# A minibinder against a CdiI immunity protein domain

## The starting interface

The target is a CdiI immunity protein domain-containing protein from Mycobacteriaceae, and the binder is a 68-residue minibinder. All structures and outcomes here are computed rather than measured, so every binding effect is a prediction.

Target sequence: MSDCPVPYDVEQFFGAYFHQDWPFEADDWQGIVDQYSGSATRTPRQLQTLATHIDELRGSCPDSELPTAMMDMGGFYDPRPEMTYTEWLGHVAERLRHHAATSDDSGASRTL

Starting design: PPPPRLRRDRVAVYFRVPADDPEALEEGVRASLIPGYRIIGIRLRPELTPEGEMLAVNVVLVLEEEVQ

Computed backbone of the complex, before any changes:
Amino acid sequence: MSDCPVPYDVEQFFGAYFHQDWPFEADDWQGIVDQYSGSATRTPRQLQTLATHIDELRGSCPDSELPTAMMDMGGFYDPRPEMTYTEWLGHVAERLRHHAATSDDSGASRTL
Amino acid sequence: PPPPRLRRDRVAVYFRVPADDPEALEEGVRASLIPGYRIIGIRLRPELTPEGEMLAVNVVLVLEEEVQ
């Protein structure tokens, strides 16, 4: 019934990182999530916030509307038929949270 | 704060070009430029009537911070 509201950080993530040439930057979608999360400009809090917003999107937007939402954001990825968009977005959010947790630990090391 | 040397910032910018105002493309691109960033991608998505007539083109412009 309602439109799919897309938070600004979600729109930027998919539009800027899943752009038309993303397959030249990573072998799979996990690689794109890793590239985004490994940027020194991303804090653990930003990754957690993005993951939360992605979970909210997939929880509020029917799966049948998510392909259109992805297209509107400019994201070039279709997880089907292997996964629904709802399932895929859940995996994206979980991977972002994993990076956030791991990044908290790595900030104390100076050996490299 | 300056971005890290190894990872560059990216921004996606969205604008609409009505079919009856093609000059809006140039204006949209110009308004979207960011000093120190270069265009690395563009997506054009037609907006059609149910009859298939073009109303506009929706543009996504991807900008990435330049490496010095």

The binder meets the target mainly through its first strand. There, Arg7 rests against target Ser39. Arg10 lies over target Ala16 and Tyr17, hydrogen bonds to His19 and the Ala16 backbone, and forms a salt bridge with Glu25. Binder Ala12 covers target Gly15 and Ala16, with a backbone hydrogen bond to Gln12. Binder Tyr14 lies against target Glu11 and Met73 and hydrogen bonds to their backbones.

On the second strand, Arg43 meets target Phe76, while Arg45 lies along target Met71 and pairs with Asp72. On the third, Val62 touches target Ala16.

## The helix and first strand

The first variant changes glutamate 23 to alanine and glutamate 27 to arginine, which the model suggests has little effect on binding. Both sit on the binder's first helix, without lasting target contact before or after. The starting sequence remains the working design.

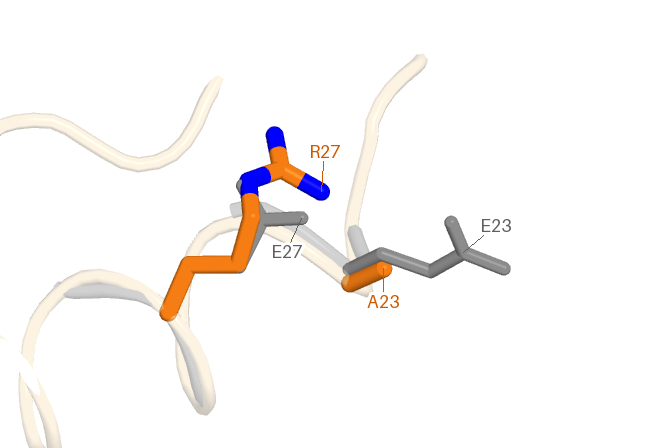
Glutamate 23 to alanine and glutamate 27 to arginine, with old side chains gray and new ones orange; target residues, blue elsewhere, are too distant to draw. In every panel, a dashed line is a polar contact in that particular model; some don't hold up in repeat predictions, and the text doesn't count them.

With valine 11 to isoleucine, predicted binding stays put. Either side chain only grazes target Gln12 and Ala16 from the first strand, so the extra methyl group appears to have little to do. Valine stays.

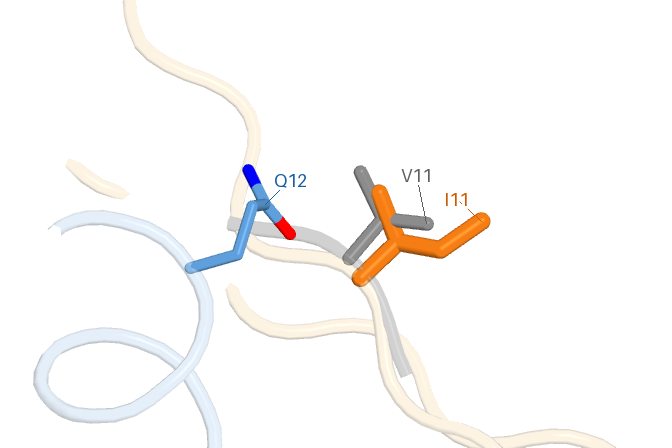
Valine 11 to isoleucine, with target Gln12.

## Around target Met71 to Met73

Arginine 45 to glutamate, compared with the working design, is predicted to reduce affinity. Arginine offers a long stem to target Met71 and a positive charge to Asp72. Glutamate would set like charges together, a plausible reason the model cannot place this variant reliably. Arginine is retained.

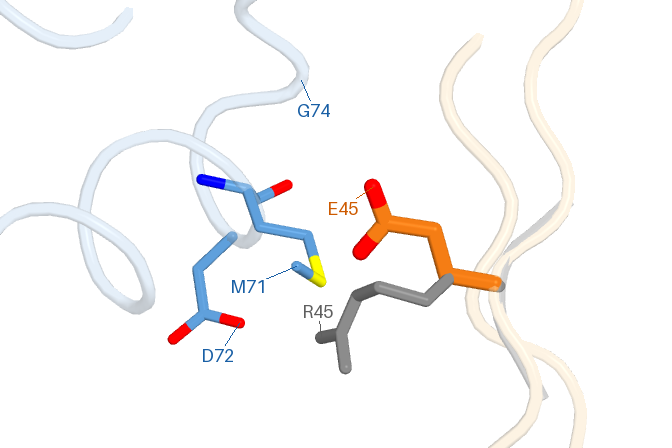
Arginine 45 to glutamate, overlaid on the earlier pose, with target Met71, Asp72 and Gly74.

For tyrosine 14 to glutamate, the prediction in a word is worse. No dependable pose emerges, and the edit is dropped. It replaces the ring lying against target Glu11 and Met73 with a small charged group that probably covers that surface poorly.

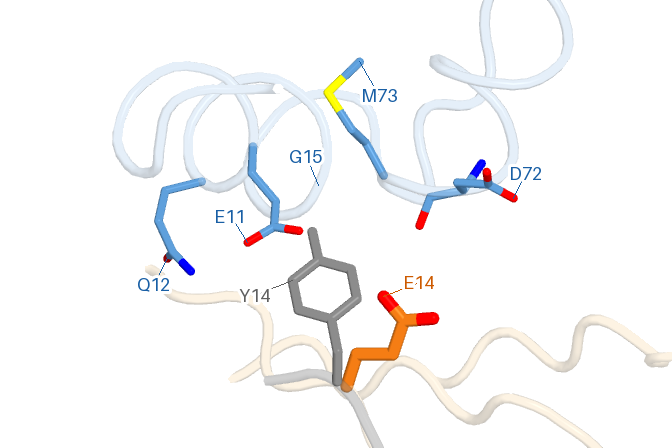
Tyrosine 14 to glutamate, overlaid on the earlier pose, with target Glu11, Gln12 and Met73.

With tyrosine 14 to methionine, the binder is expected to hold the target less firmly. Its placement is again uncertain, and tyrosine stays. Methionine is nonpolar but slender and flexible, so hydrophobicity alone seems insufficient beside target Glu11 and Met73.

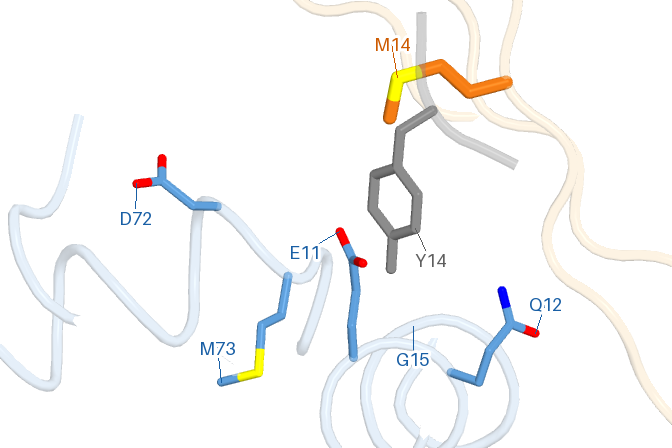
Tyrosine 14 to methionine, with target Glu11, Gly15 and Met73.

## The N-terminal loop and helix

Changing proline 1 to asparagine and glutamate 27 to alanine likely enhances binding, according to the model. Neither the loop position nor the helix position holds a steady target contact in either form, so the contacts leave the gain unexplained. Both edits enter the working design.

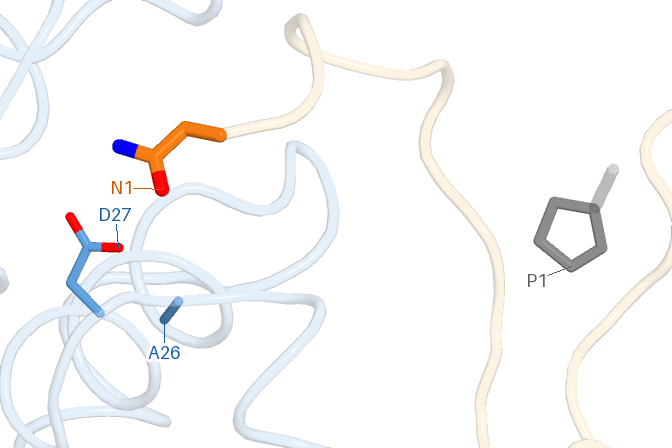
Proline 1 to asparagine, with the old binder overlaid on the new pose, near target Ala26 and Asp27.

After proline 2 to valine, computed binding stays about level. Neither residue engages the target from this loop, and proline remains.

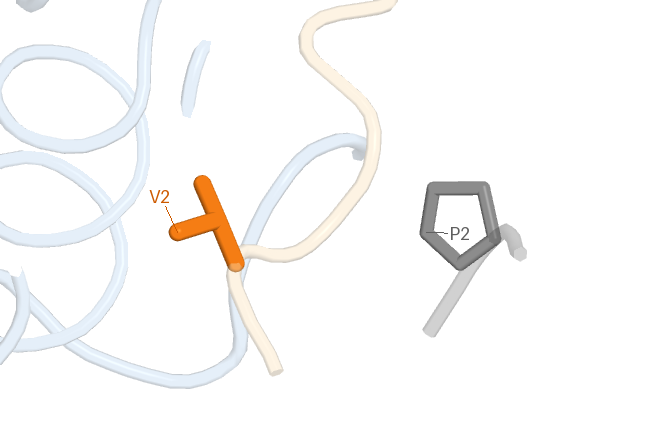
Proline 2 to valine, with the old binder overlaid on the new pose and no target residue close enough to draw.

Arginine 5 to asparagine is predicted to preserve affinity. The loop arginine only brushes target Glu25 and Gln35, and asparagine gives up even that, suggesting the contact contributes little. The edit is not adopted.

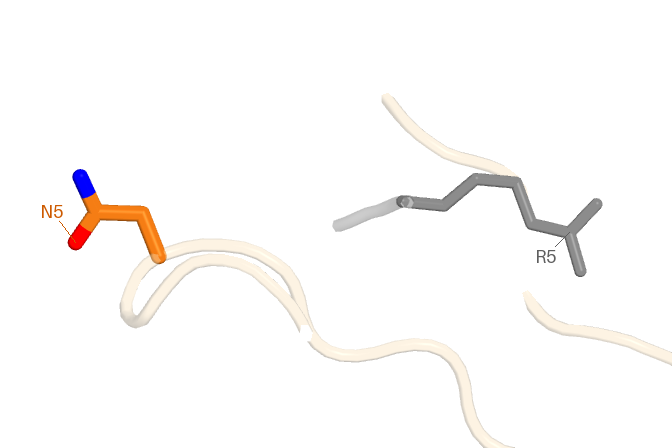
Arginine 5 to asparagine, with the old binder overlaid on the new pose and no target residue within drawing range.

## The strands over target Glu11 to Asp21

The modelled verdict on tyrosine 14 to glutamine is far worse. The ring against target Glu11 and Met73 is gone, and no trustworthy pose results. Since neutral glutamine also fares badly, charge alone is unlikely to explain the glutamate result; all three replacements so far are flexible, unbranched chains. Tyrosine stays.

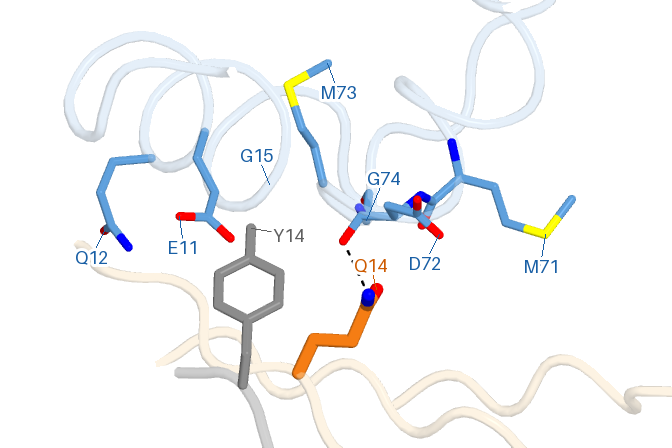
Tyrosine 14 to glutamine, with target Glu11, Gly15 and Met73.

With arginine 43 to tyrosine, the binder is predicted to grip the target much more firmly. Arginine rests against target Phe76, whereas tyrosine lies across the loop of His19, Gln20 and Asp21 and hydrogen bonds to His19 and Asp21. A rigid ring with a polar tip seems well suited to this loop. The pose also shifts, and binder Arg5 gains a hydrogen bond to the target Gly38 backbone. Tyr43 joins the working design.

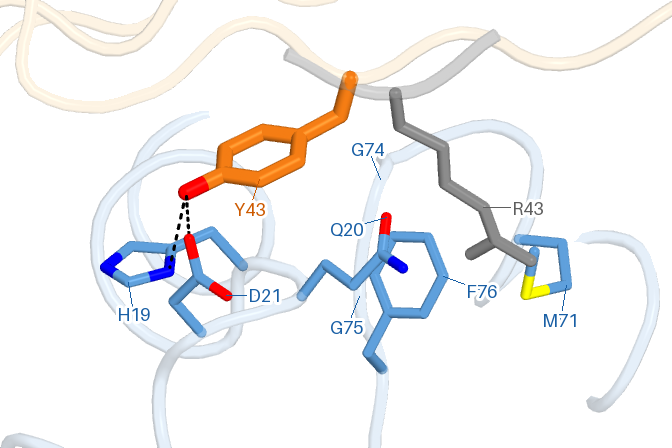
Arginine 43 to tyrosine, with target His19, Gln20, Asp21 and Phe76.

The model indicates that tyrosine 14 to phenylalanine, proline 22 to alanine and valine 62 to glutamate together likely enhance binding. Phenylalanine keeps the ring against target Glu11 and Met73 without the hydrogen bonds. Helix position 22 stays clear of the target, and Glu62 gives up valine's contact with target Ala16 and His19.

Elsewhere, the binder's Arg8 backbone gains a hydrogen bond to target Ser39, and its Asn58 gains one to the target Gly15 backbone. Binder Arg5 loses its bond to Gly38, and binder Glu47 comes near the like-charged target Asp72. No single edit can be credited, and all three are carried forward.

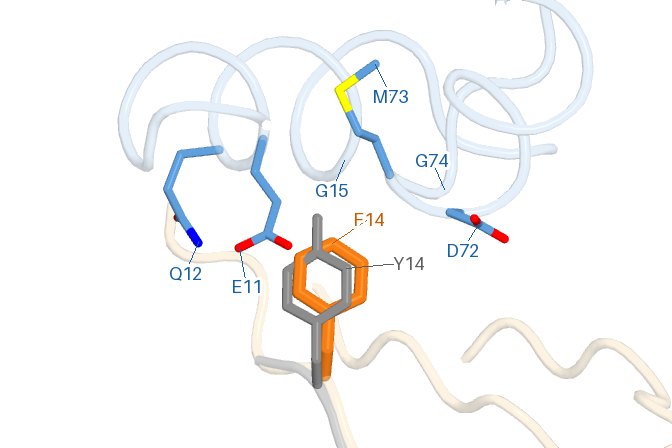
Tyrosine 14 to phenylalanine, with target Glu11, Gly15 and Met73.

## The first strand and its neighbors

With arginine 8 to valine and arginine 10 to leucine, predicted binding falls sharply. Position 8 loses its backbone hydrogen bonds to target Ser39 and Thr41. Leu10 only skims target Tyr17, Glu25, Gln35 and Ser39, lacking arginine's Glu25 salt bridge and Ala16 backbone bond. The pose shifts, and binder Arg7 leaves target Thr41 while binder Asp9 bonds to Ser39. Short nonpolar side chains seem unable to anchor this stretch, though their effects cannot be separated. Both arginines stay.

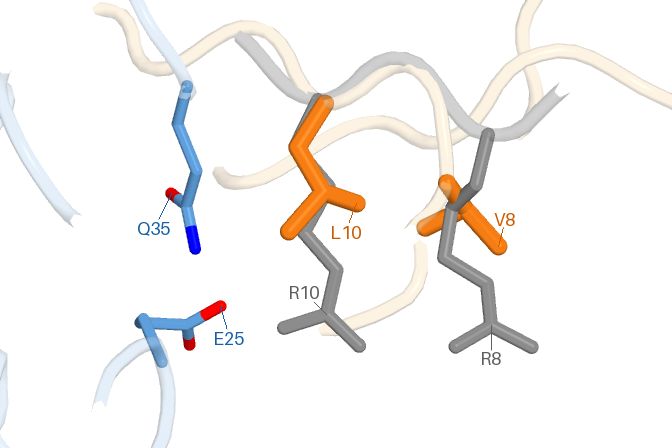
Arginine 8 to valine and arginine 10 to leucine, with the old binder overlaid on the new pose, near target Glu25 and Gln35.

Arginine 7 to threonine with tyrosine 43 to histidine is expected to reduce affinity relative to the working design. Thr7 trades arginine's contact with target Thr41 for a faint one with Ser39. His43 still covers target His19 to Asp21 but lacks tyrosine's hydrogen bonds, perhaps because it is shorter. The binder's Arg8 and Arg10 backbones gain bonds to target Tyr17, while its Arg8 bond to Ser39 and Arg45 bond to the Met71 backbone disappear. Either edit could be responsible, and neither is kept.

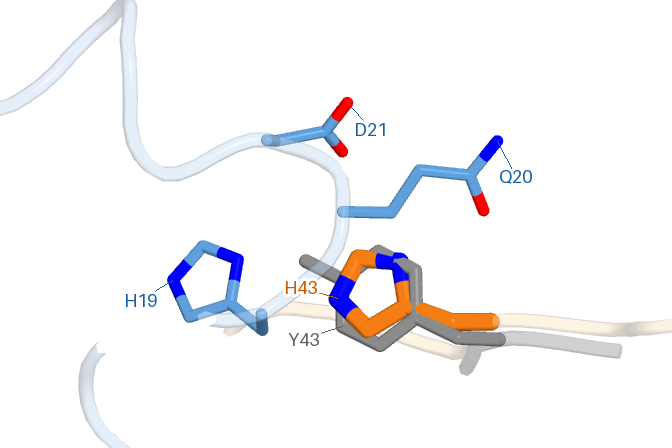
Tyrosine 43 to histidine, with target His19, Gln20 and Asp21.

For arginine 8 to glutamate, arginine 45 to aspartate and valine 60 to glycine, the computed summary is much worse. The model finds no convincing arrangement, so any explanation rests on the earlier contacts. Position 8 supplies backbone bonds to target Ser39 and Thr41, Asp45 would face the acidic target Asp72, and glycine removes the third-strand side chain covering target Ala16 and His19. All three edits are dropped.

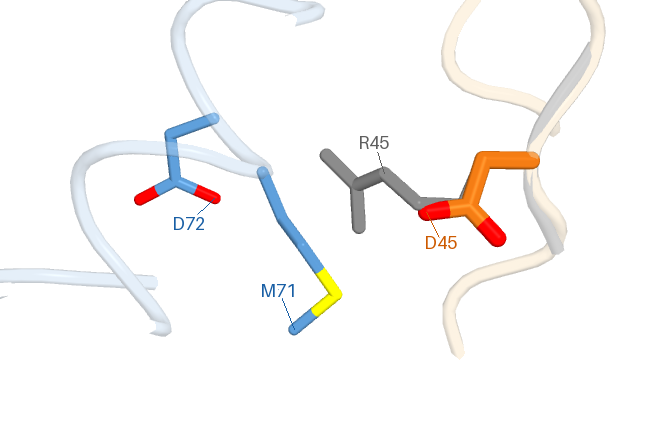
Arginine 45 to aspartate, overlaid on the earlier pose, with target Met71 and Asp72.

With phenylalanine 14 to leucine, the modelled binder holds the target about as firmly. Leucine keeps the contact with target Glu11 and Met73, suggesting that branched nonpolar bulk can stand in for a ring. Methionine's poorer showing may reflect its shape, although it comes from an earlier design. Phenylalanine stays.

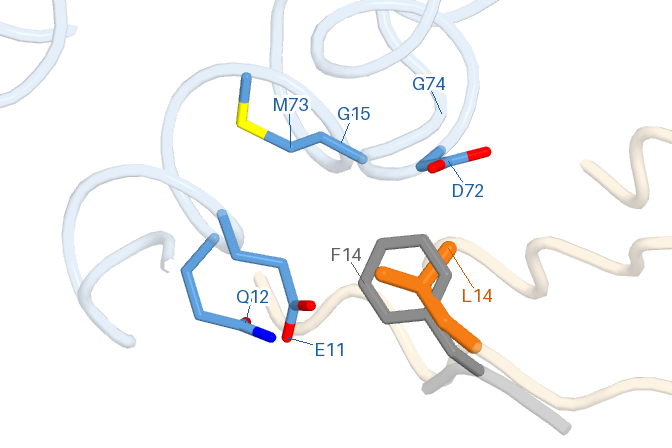
Phenylalanine 14 to leucine, with target Glu11, Gly15 and Met73.

Going by the model, leucine 6 to valine, arginine 8 to glutamate and arginine 10 to tyrosine likely diminish binding greatly. No reliable pose is found. In the working design, Leu6 pairs backbone to backbone with target Ala40, Arg8 bonds to Ser39 and Thr41, and Arg10 pairs with Glu25. Tyrosine cannot form that salt bridge, and Glu8 adds negative charge near an acidic target, but neither effect is isolated. The working design stands.

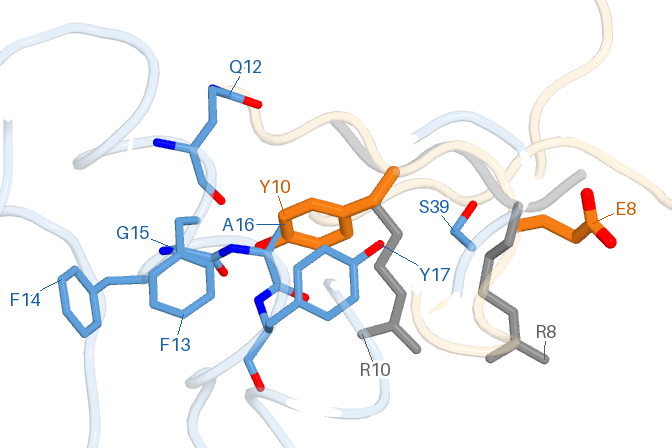
Arginine 8 to glutamate and arginine 10 to tyrosine, overlaid on the earlier pose, with target Ala16, Tyr17 and Ser39.

## The complete interface

The best design carries Asn1, Phe14, Ala22, Ala27, Tyr43 and Glu62. It is predicted to bind far better than the start, with a confidently modelled interface.

Final design: NPPPRLRRDRVAVFFRVPADDAEALEAGVRASLIPGYRIIGIYLRPELTPEGEMLAVNVVLELEEEVQ

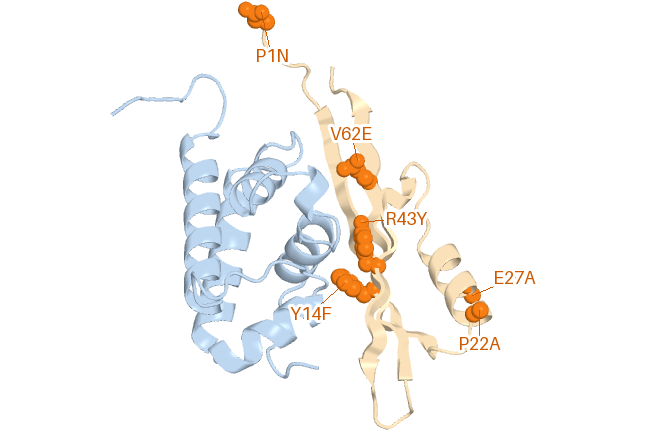
The final complex, with the target pale blue, the binder pale orange and side chains that differ from the start as orange spheres.

The predictions favor a first strand whose backbone at positions 6 and 8 bonds to target Ser39 to Thr41, with Arg7 against Thr41 and Arg10 reaching Glu25. Evidence for these side chains comes only from combined edits. Small Ala12, never varied, covers target Gly15 and Ala16. Position 14 favors an aromatic or branched nonpolar side chain against target Glu11 and Met73.

On the second strand, the model favors Tyr43 across target His19 to Asp21, the clearest single gain, and positively charged Arg45 beside Met71 and Asp72. On the third, Asn58 bonds to the target Gly15 backbone and Val60 covers Ala16 and His19.

The predictions argue against acidic residues at binder position 45, against glutamate, glutamine or methionine at 14, and against replacing Arg8 and Arg10 together.